The target was a protein of the invasion associated locus B family from Erythrobacteraceae. The site addressed by the binder, a minibinder of 81 residues, was largely helical, with neighbouring strand and loop residues completing the surface.

Target sequence: MKPIYLQVTAAIAAGLGLSASAACAQQPATQPPQQTAAPDDMSWNDAPQTKGDWVYRTAGSESFAEFHSPTREMLFQMNCTADRQIFIAAASSTLAEGAITIRTETQARTLSAAAREGWRVAVLRPSDPLLDAMAITKGRFAVEMAGQPSLYLPAWAEVTRVIEDCR

Starting binder sequence: GAAELFARVEAAAERFADDYEEEGVTDEEEDRYVDEVAAIIRRLKTRKERGDAYYMVFQILAPRLGKERGNDFFMGLHQAP

Here is the predicted structure of the unmutated complex.
Amino acid sequence: MKPIYLQVTAAIAAGLGLSASAACAQQPATQPPQQTAAPDDMSWNDAPQTKGDWVYRTAGSESFAEFHSPTREMLFQMNCTADRQIFIAAASSTLAEGAITIRTETQARTLSAAAREGWRVAVLRPSDPLLDAMAITKGRFAVEMAGQPSLYLPAWAEVTRVIEDCR
Amino acid sequence: GAAELFARVEAAAERFADDYEEEGVTDEEEDRYVDEVAAIIRRLKTRKERGDAYYMVFQILAPRLGKERGNDFFMGLHQAP
């Protein structure tokens, strides 16, 4: 069993051909137009919250916090697996492998991620303090991947719930 | 047992929502509600039961008061002594 922070799976770049082909599947369709065009020029923040909502669900012994766009496209997921690991997955438009950077009020962390059919997927131990930072950040946390628009996701109860399921 | 404690959590959350909707509540009044609910939850024996109870409160409050207000209460429960 390999902890998430081992780059060994990503280094298996055994997927040399893998990284070339999987990256492009959903690229243009996954750029959600996340803009609040206020009638007046006085803005709130320059980076508005991504439109959508969290859904918490379970399947067997696993649980999920899924962020869906207003058109019900899943953009981001946190999953407590049966093995009590936290998987995070972000919809990817361009690359088979790469990084996911998570930014919160208190920290930013760049995670190595593997490609899975239009997703970048990273694994965290349930005790990872990044998860706490994501859950308690005021307002929102950012999900950044090079070459596509960032997500700015509200830190609502579904995020805490899936983390607690794993601890 | 646990079923009775869950019913008490639900009832307390509903009372908070009722008061909020009728007259609003002060920050001090909200803190007292948070402390009351947290105290009931602490009597649940397992981490899973307590997590279920925390989330049930969110599920009760968010549809009535909005997700932001429901989440603020939920976070307060985790910070209660």
């Amino acid at each position: 069993m390999k902890p998430i922070y081992l780059q060994v799976t990503a280094a298996i770049a055994a997927g040399l051909g893998l990284s070339a082909s999987a990256a492009c599947a959903q690229q243009p369709a996954t750029q959600p137009p996340q803009q609040t065009a206020a009638p007046d020029d006085m803005s709130w923040n320059d980076a508005p919250q991504t439109k959508g909502d969290w859904v918490y669900r379970t399947a067997g012994s696993e649980s999920f916090a899924e962020f869906h766009s207003p058109t019900r496209e899943m953009l981001f997921q946190m999953n407590c697996t049966a093995d009590r690991q936290i998987f995070i997955a972000a919809a990817s438009s361009t690359l088979a492998e790469g990084a996911i950077t998570i930014r919160t009020e208190t920290q930013a962390r760049t995670l190595s991620a593997a490609a899975r059919e239009g997703w970048r997927v990273a694994v965290l131990r349930p005790s990872d303090p990044l998860l706490d930072a994501m859950a308690i950040t005021k307002g929102r946390f950012a999900v950044e991947m090079a070459g596509q628009p960032s997500l700015y996701l509200p830190a609502w109860a579904e995020v805490t719930r899936v983390i607690e399921d794993c601890r | 047992g646990a079923a009775e404690l869950f019913a008490r959590v639900e009832a307390a959350a509903e009372r908070f929502a009722d008061d909020y909707e009728e007259e609003g509540v002060t920050d001090e009044e909200e803190d007292r509600y948070v402390d009351e609910v947290a105290a009931i939850i602490r009597r649940l024996k397992t981490r899973k039961e307590r997590g279920d109870a925390y989330y049930m409160v969110f599920q009760i409050l968010a549809p009535r008061l909005g997700k932001e207000r429901g989440n603020d209460f939920f976070m307060g429960l985790h910070q209660a002594p």

On the target, Ala157, Glu158, Thr160, Arg161 and Glu164 ran along a helix, accompanied by Trp156 in the preceding loop and Asp53, Trp54 and Tyr56 in a strand. The binder met them with its third and fourth helices. All structures and binding outcomes described here were computed rather than measured.

## Candidate 1: Tyr55 to Phe

Mutating Tyr55 to Phe, in the binder's third helix, brought a predicted gain in complex formation. Both rings lay against target Tyr56, Ala157, Glu158 and Arg161, while binder Met75 lost touch with target Ile136. The hydroxyl had no evident hydrogen-bonding partner on the target, so its removal may have spared the cost of burying a polar group. Phe55 was carried forward.

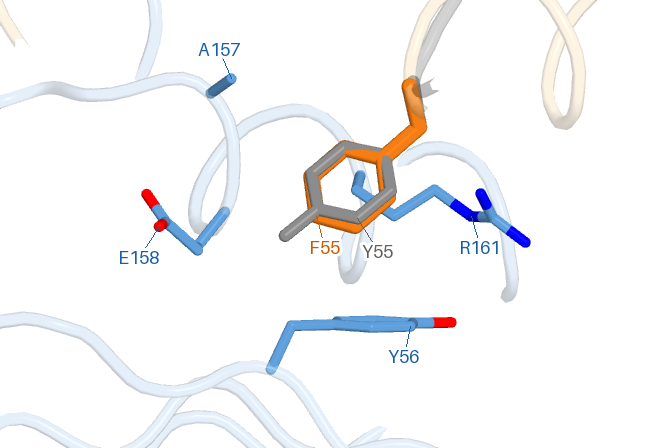
Tyr55 to Phe, with the old side chain in gray, the new in orange, and target Tyr56, Ala157, Glu158 and Arg161 in blue. Only one of the repeated predictions is pictured each time, with dashes for its possible hydrogen bonds; only those that persist from model to model count as bonds in the text.

## Candidate 2: Phe55 to Trp

In silico, the affinity of the Phe55 to Trp variant was on par with the best design so far. The indole kept the same neighbours. Elsewhere, the binder's Gly51 backbone hydrogen-bonded to target Arg161, its His78 reached Thr160, and its Lys48 left the like-charged Arg161. These adjustments brought no net advantage, and Phe stayed.

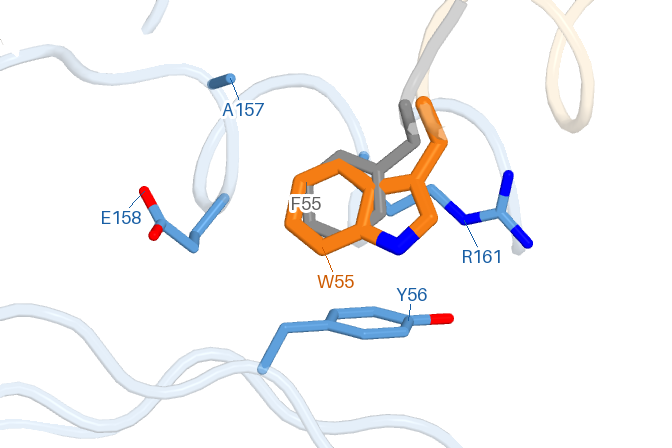
Phe55 to Trp, beside target Tyr56, Ala157, Glu158 and Arg161.

## Candidate 3: His78 to Lys

With His78 changed to Lys, the design was predicted to be an equivalent binder. This fourth-helix position exchanged a hydrogen bond to target Glu164 for a salt bridge. Charge pairs must compete with water, which may explain why the exchange earned nothing. His78 remained.

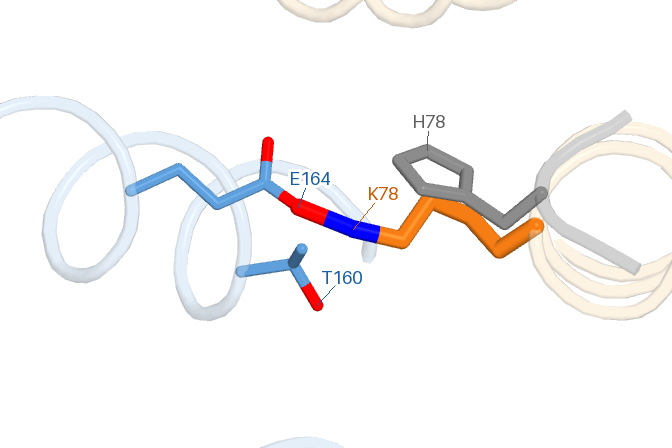
His78 to Lys, near target Thr160 and Glu164.

## Candidate 4: Lys67 to Tyr

The computed affinity of the Lys67 to Tyr variant came out far behind the best design so far. From the fourth helix, the lysine had bridged target Asp53 and Glu158, hydrogen-bonded to the Trp54 backbone and rested against Trp156. With tyrosine, no reliable complex could be modelled. A neutral ring presumably could not replace a flexible cation between two carboxylates, and Lys67 was kept.

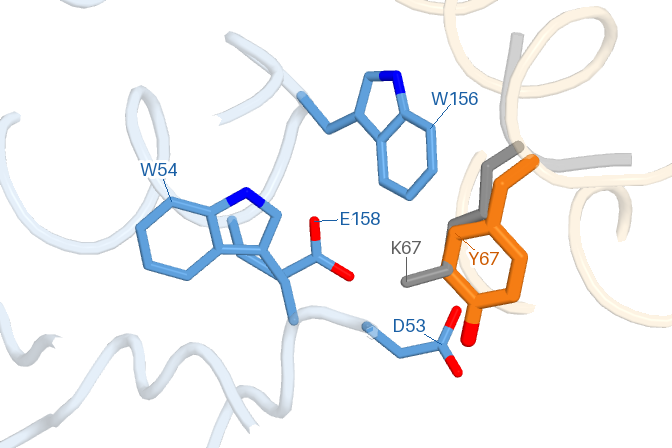
Lys67 to Tyr, among target Asp53, Trp54, Trp156 and Glu158.

## Candidate 5: Phe74 to Leu

Phe74 to Leu left the binder's predicted hold much looser. The fourth-helix ring had covered target Ala157 and Thr160, whereas the variant could not be placed with confidence. Those small target residues probably needed a broad ring to fill the space above them. The mutation was dropped.

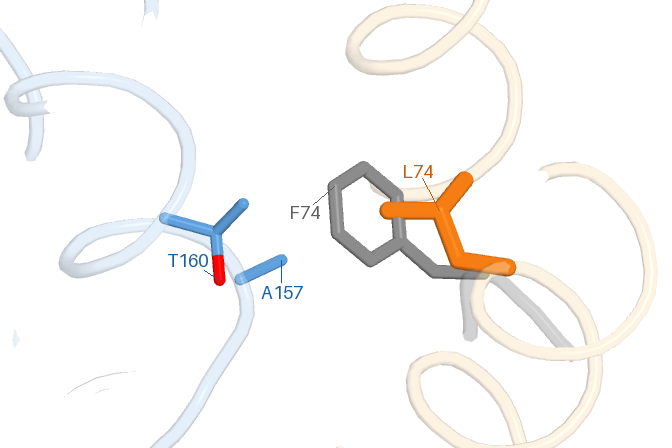
Phe74 to Leu, facing target Ala157 and Thr160.

## Candidate 6: Asp52 to Asn

Asp52 to Asn made no appreciable difference to modelled complex formation. The third-helix salt bridge to target Arg161 became a hydrogen bond, and binder Lys48 moved away from that arginine. A neutral polar partner apparently sufficed, though Asp52 stayed.

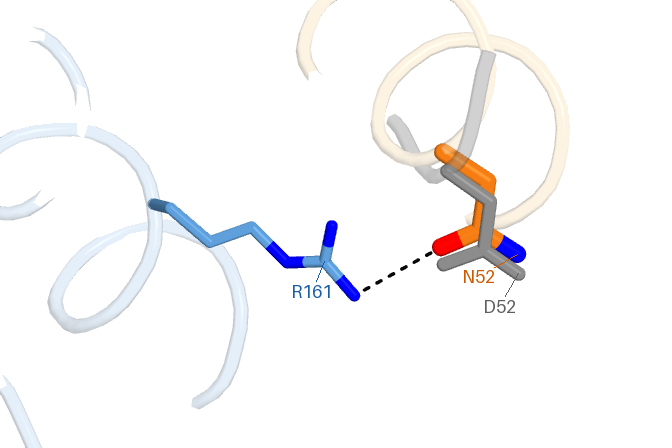
Asp52 to Asn, beside target Arg161.

## Candidate 7: Asp52 to Tyr

Predicted affinity declined sharply with Asp52 to Tyr. The salt bridge gave way to a glancing contact with target Arg161, and binder Lys48 traded its proximity to Arg161 for another like charge, target Arg84. Since Asn had been tolerated, the likely fault was bulk or the missing polar bond, rather than lost charge alone. Asp52 was retained.

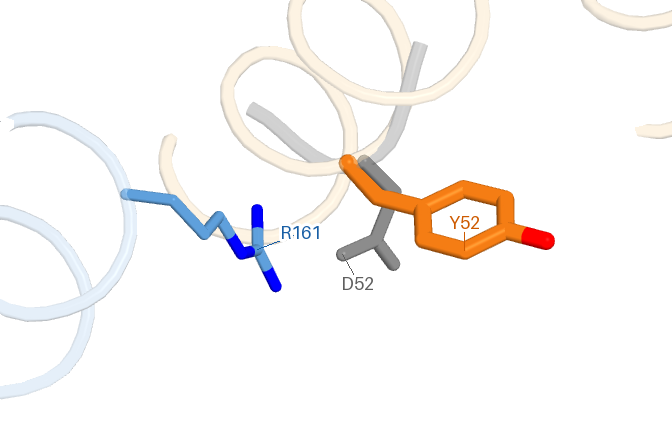
Asp52 to Tyr, beside target Arg161.

## Candidate 8: Gly51 to Leu

With Gly51 replaced by Leu, the design was expected to be a superior binder. Glycine, in the third helix, had only grazed target Arg161; leucine lay against both Arg161 and Glu164. Binder Arg47 also gained a salt bridge and a backbone hydrogen bond to Glu164, plus contact with target Arg167. A side chain here plausibly filled a gap and may have steadied the helix. Leu51 joined Phe55 in the best design so far.

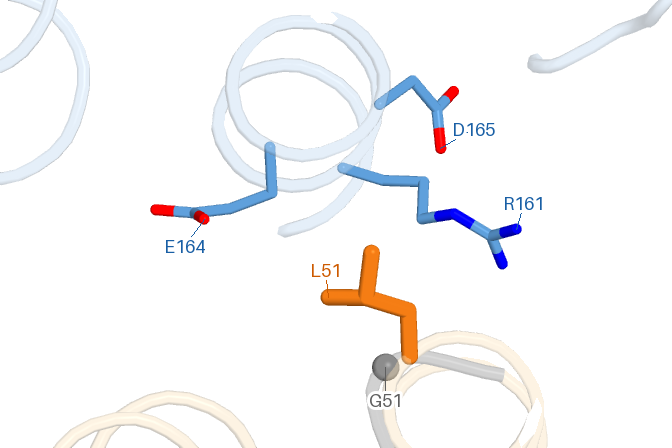
Gly51 to Leu, near target Arg161, Glu164 and Asp165.

## Candidate 9: Pro81 to Leu

The Pro81 to Leu variant came out behind in predicted affinity. Neither residue at the binder's C-terminus touched the target consistently. Binder Arg47 lost contact with target Arg167, but the contacts offered no clear link to the mutation. Pro81 stayed.

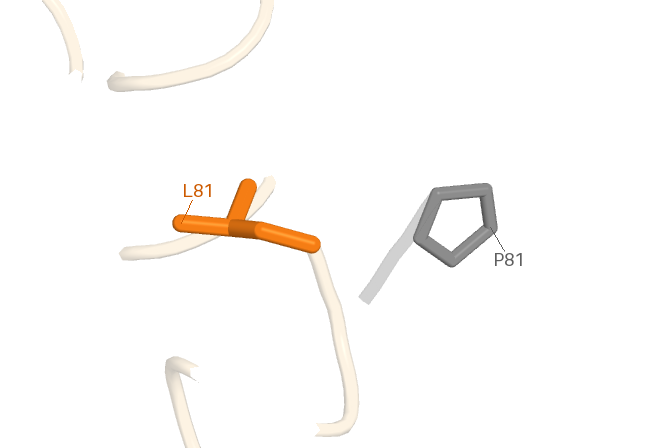
Pro81 to Leu, with no target residue close enough to be drawn.

## Candidate 10: Phe55 to Trp

Phe55 to Trp, now alongside Leu51, loosened the modelled hold on the target. The ring again met target Tyr56, Ala157, Glu158 and Arg161, and binder Lys67 added packing against Asp53, so the contacts did not explain the decline. Because the same mutation had been neutral with Gly51, leucine one turn away may have left less room for an indole. Phe55 remained.

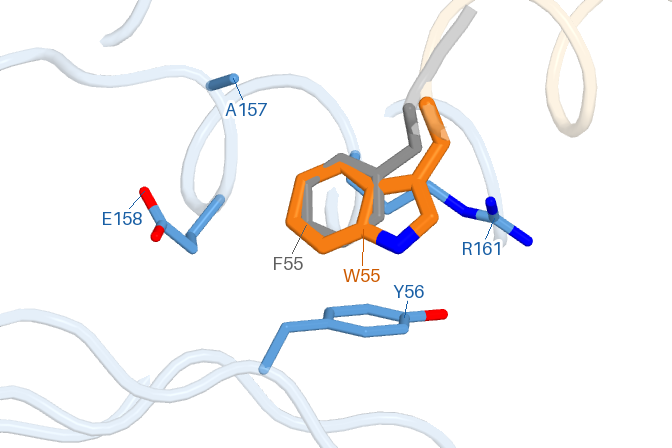
Phe55 to Trp in the Leu51 design, beside target Tyr56, Ala157, Glu158 and Arg161.

## Candidate 11: Leu51 to Asp

Leu51 to Asp had little consequence for predicted complex formation. Aspartate still touched target Glu164, despite their like charges, but no longer lay against Arg161. Binder Arg47 lost both bonds to Glu164, and His78 its contact with Thr160. This tolerance suggested that having a side chain at position 51 mattered more than its hydrophobicity or the Arg47 bonds. Leu51 was kept.

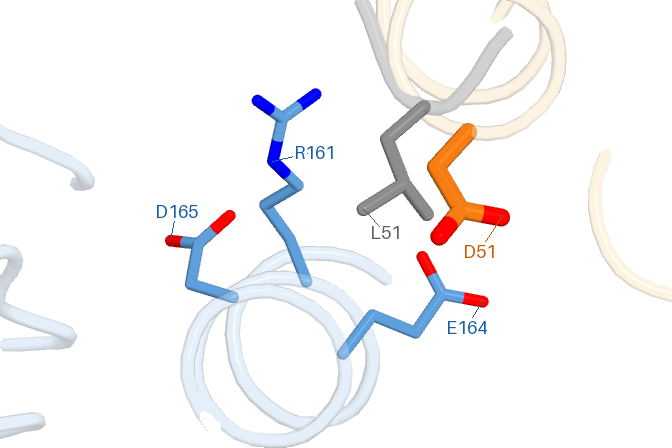
Leu51 to Asp, near target Arg161, Glu164 and Asp165.

## Candidate 12: Gly70 to Ala

In silico, Gly70 to Ala improved affinity over the best design so far. Neither residue made lasting contact with the target, although binder Lys67 gained packing against target Asp53. Alanine favors helices more than glycine does, so it may have stiffened the fourth helix between Lys67 and Phe74. Ala70 was carried forward.

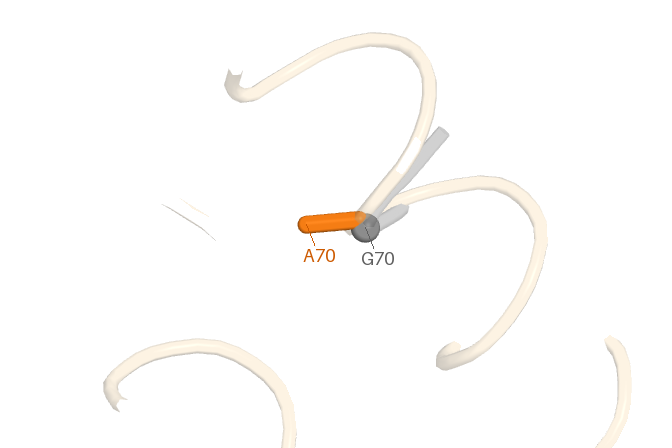
Gly70 to Ala, with no target residue close enough to be drawn.

## Candidate 13: Phe55 to Leu

With Phe55 changed to Leu, the design was predicted to be a far inferior binder. The ring had spanned target Tyr56, Ala157, Glu158 and Arg161, and without it no dependable binding arrangement emerged. Tyr, Phe and Trp had all maintained those contacts, suggesting a need for an aromatic face. Phe55 stayed.

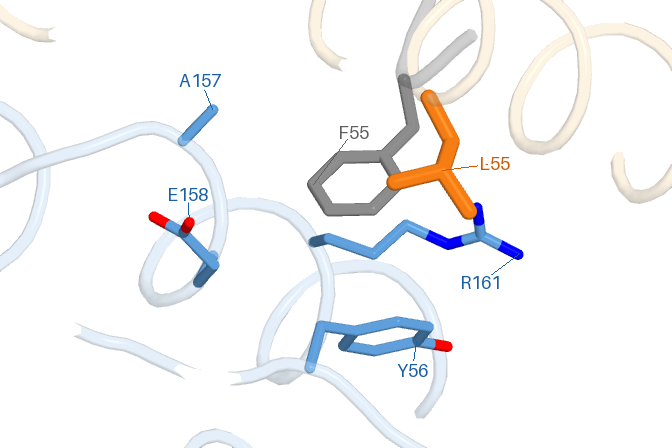
Phe55 to Leu, laid onto the earlier design's pose beside target Tyr56, Ala157, Glu158 and Arg161.

## Candidate 14: Lys67 to His

The computed affinity of the Lys67 to His variant fell far behind. Histidine kept contact with target Trp156 but lost the salt bridges to Asp53 and Glu158 and the hydrogen bond to the Trp54 backbone. Shorter and mostly neutral, it pointed, as tyrosine had, to a need for both reach and positive charge. Lys67 remained.

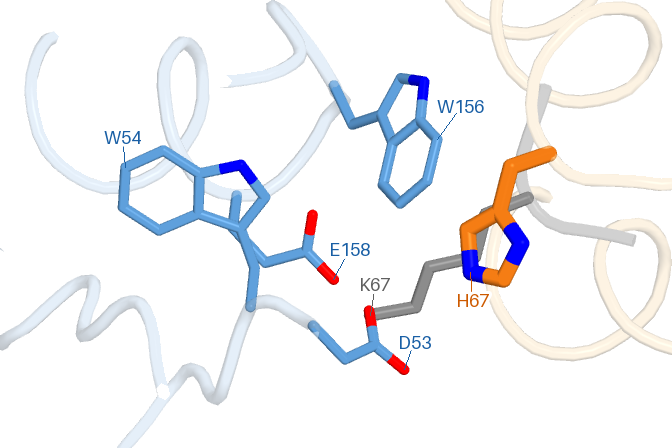
Lys67 to His, among target Asp53, Trp54, Trp156 and Glu158.

## Candidate 15: Phe58 to Val

Phe58 to Val greatly slackened the predicted hold. The third-helix ring had pressed against target Ala157 and Glu158, while valine merely brushed Ala157. Binder Arg47 and Asn71 lost hydrogen bonds to the backbones of target Glu164 and Ala155, respectively, and His78 lost its packing against Glu164. The smaller side chain seemed to unsettle the wider interface, and it was not adopted.

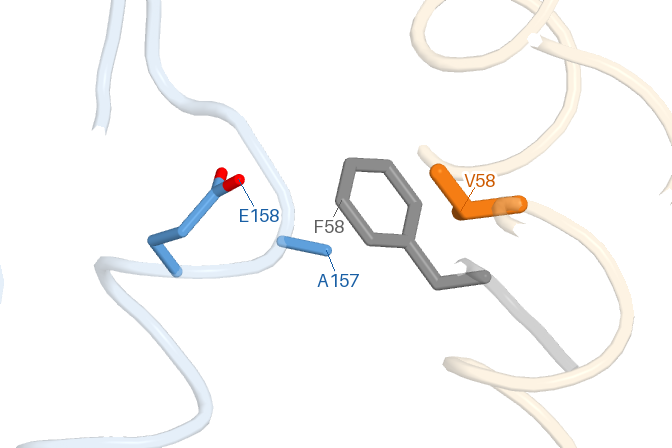
Phe58 to Val, facing target Ala157 and Glu158.

## Candidate 16: Phe58 to Gly

Phe58 to Gly caused a large predicted loss in complex formation. Glycine offered no side chain to cover target Ala157 and Glu158, and the variant's position on the target became uncertain. As with valine, lost bulk was the probable cause. Phe58 was retained.

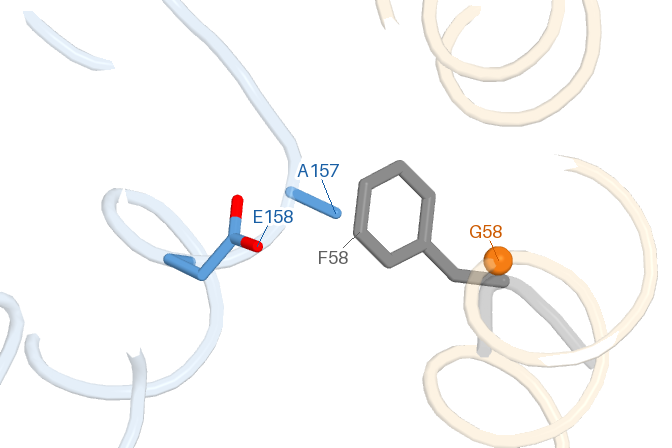
Phe58 to Gly, facing target Ala157 and Glu158.

## The final design

The best design overall was candidate 12, combining Tyr55 to Phe, Gly51 to Leu and Gly70 to Ala. It was predicted to bind far better than the starting design, through a confidently modelled interface.

Final binder sequence: GAAELFARVEAAAERFADDYEEEGVTDEEEDRYVDEVAAIIRRLKTRKERLDAYFMVFQILAPRLGKERANDFFMGLHQAP

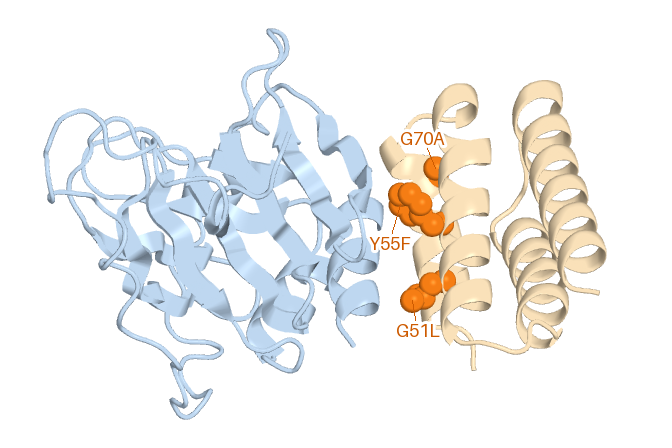
The final complex, with the target in pale blue, the binder in pale orange and the side chains that differ from the start as orange spheres.

## What the target asked of a binder

The predictions favored aromatic rings at binder positions 55, 58 and 74, clustered around target Ala157, with Phe the best choice tried at each. They also favored lysine at 67, pairing with target Asp53 and Glu158. Binder Asn71 hydrogen-bonded to the target backbone at Ala155 and Ala157 but was never varied.

Other positions allowed more freedom: Asp or Asn at 52 facing target Arg161, His or Lys at 78 facing Glu164, and Leu or Asp at 51. Replacing helical glycines helped at both 51 and 70, even without direct target contact at the latter. The predictions argued against shrinking any of the three phenylalanines, placing a neutral ring at 67, introducing Tyr at 52, combining Trp55 with Leu51, or exchanging the terminal proline for Leu.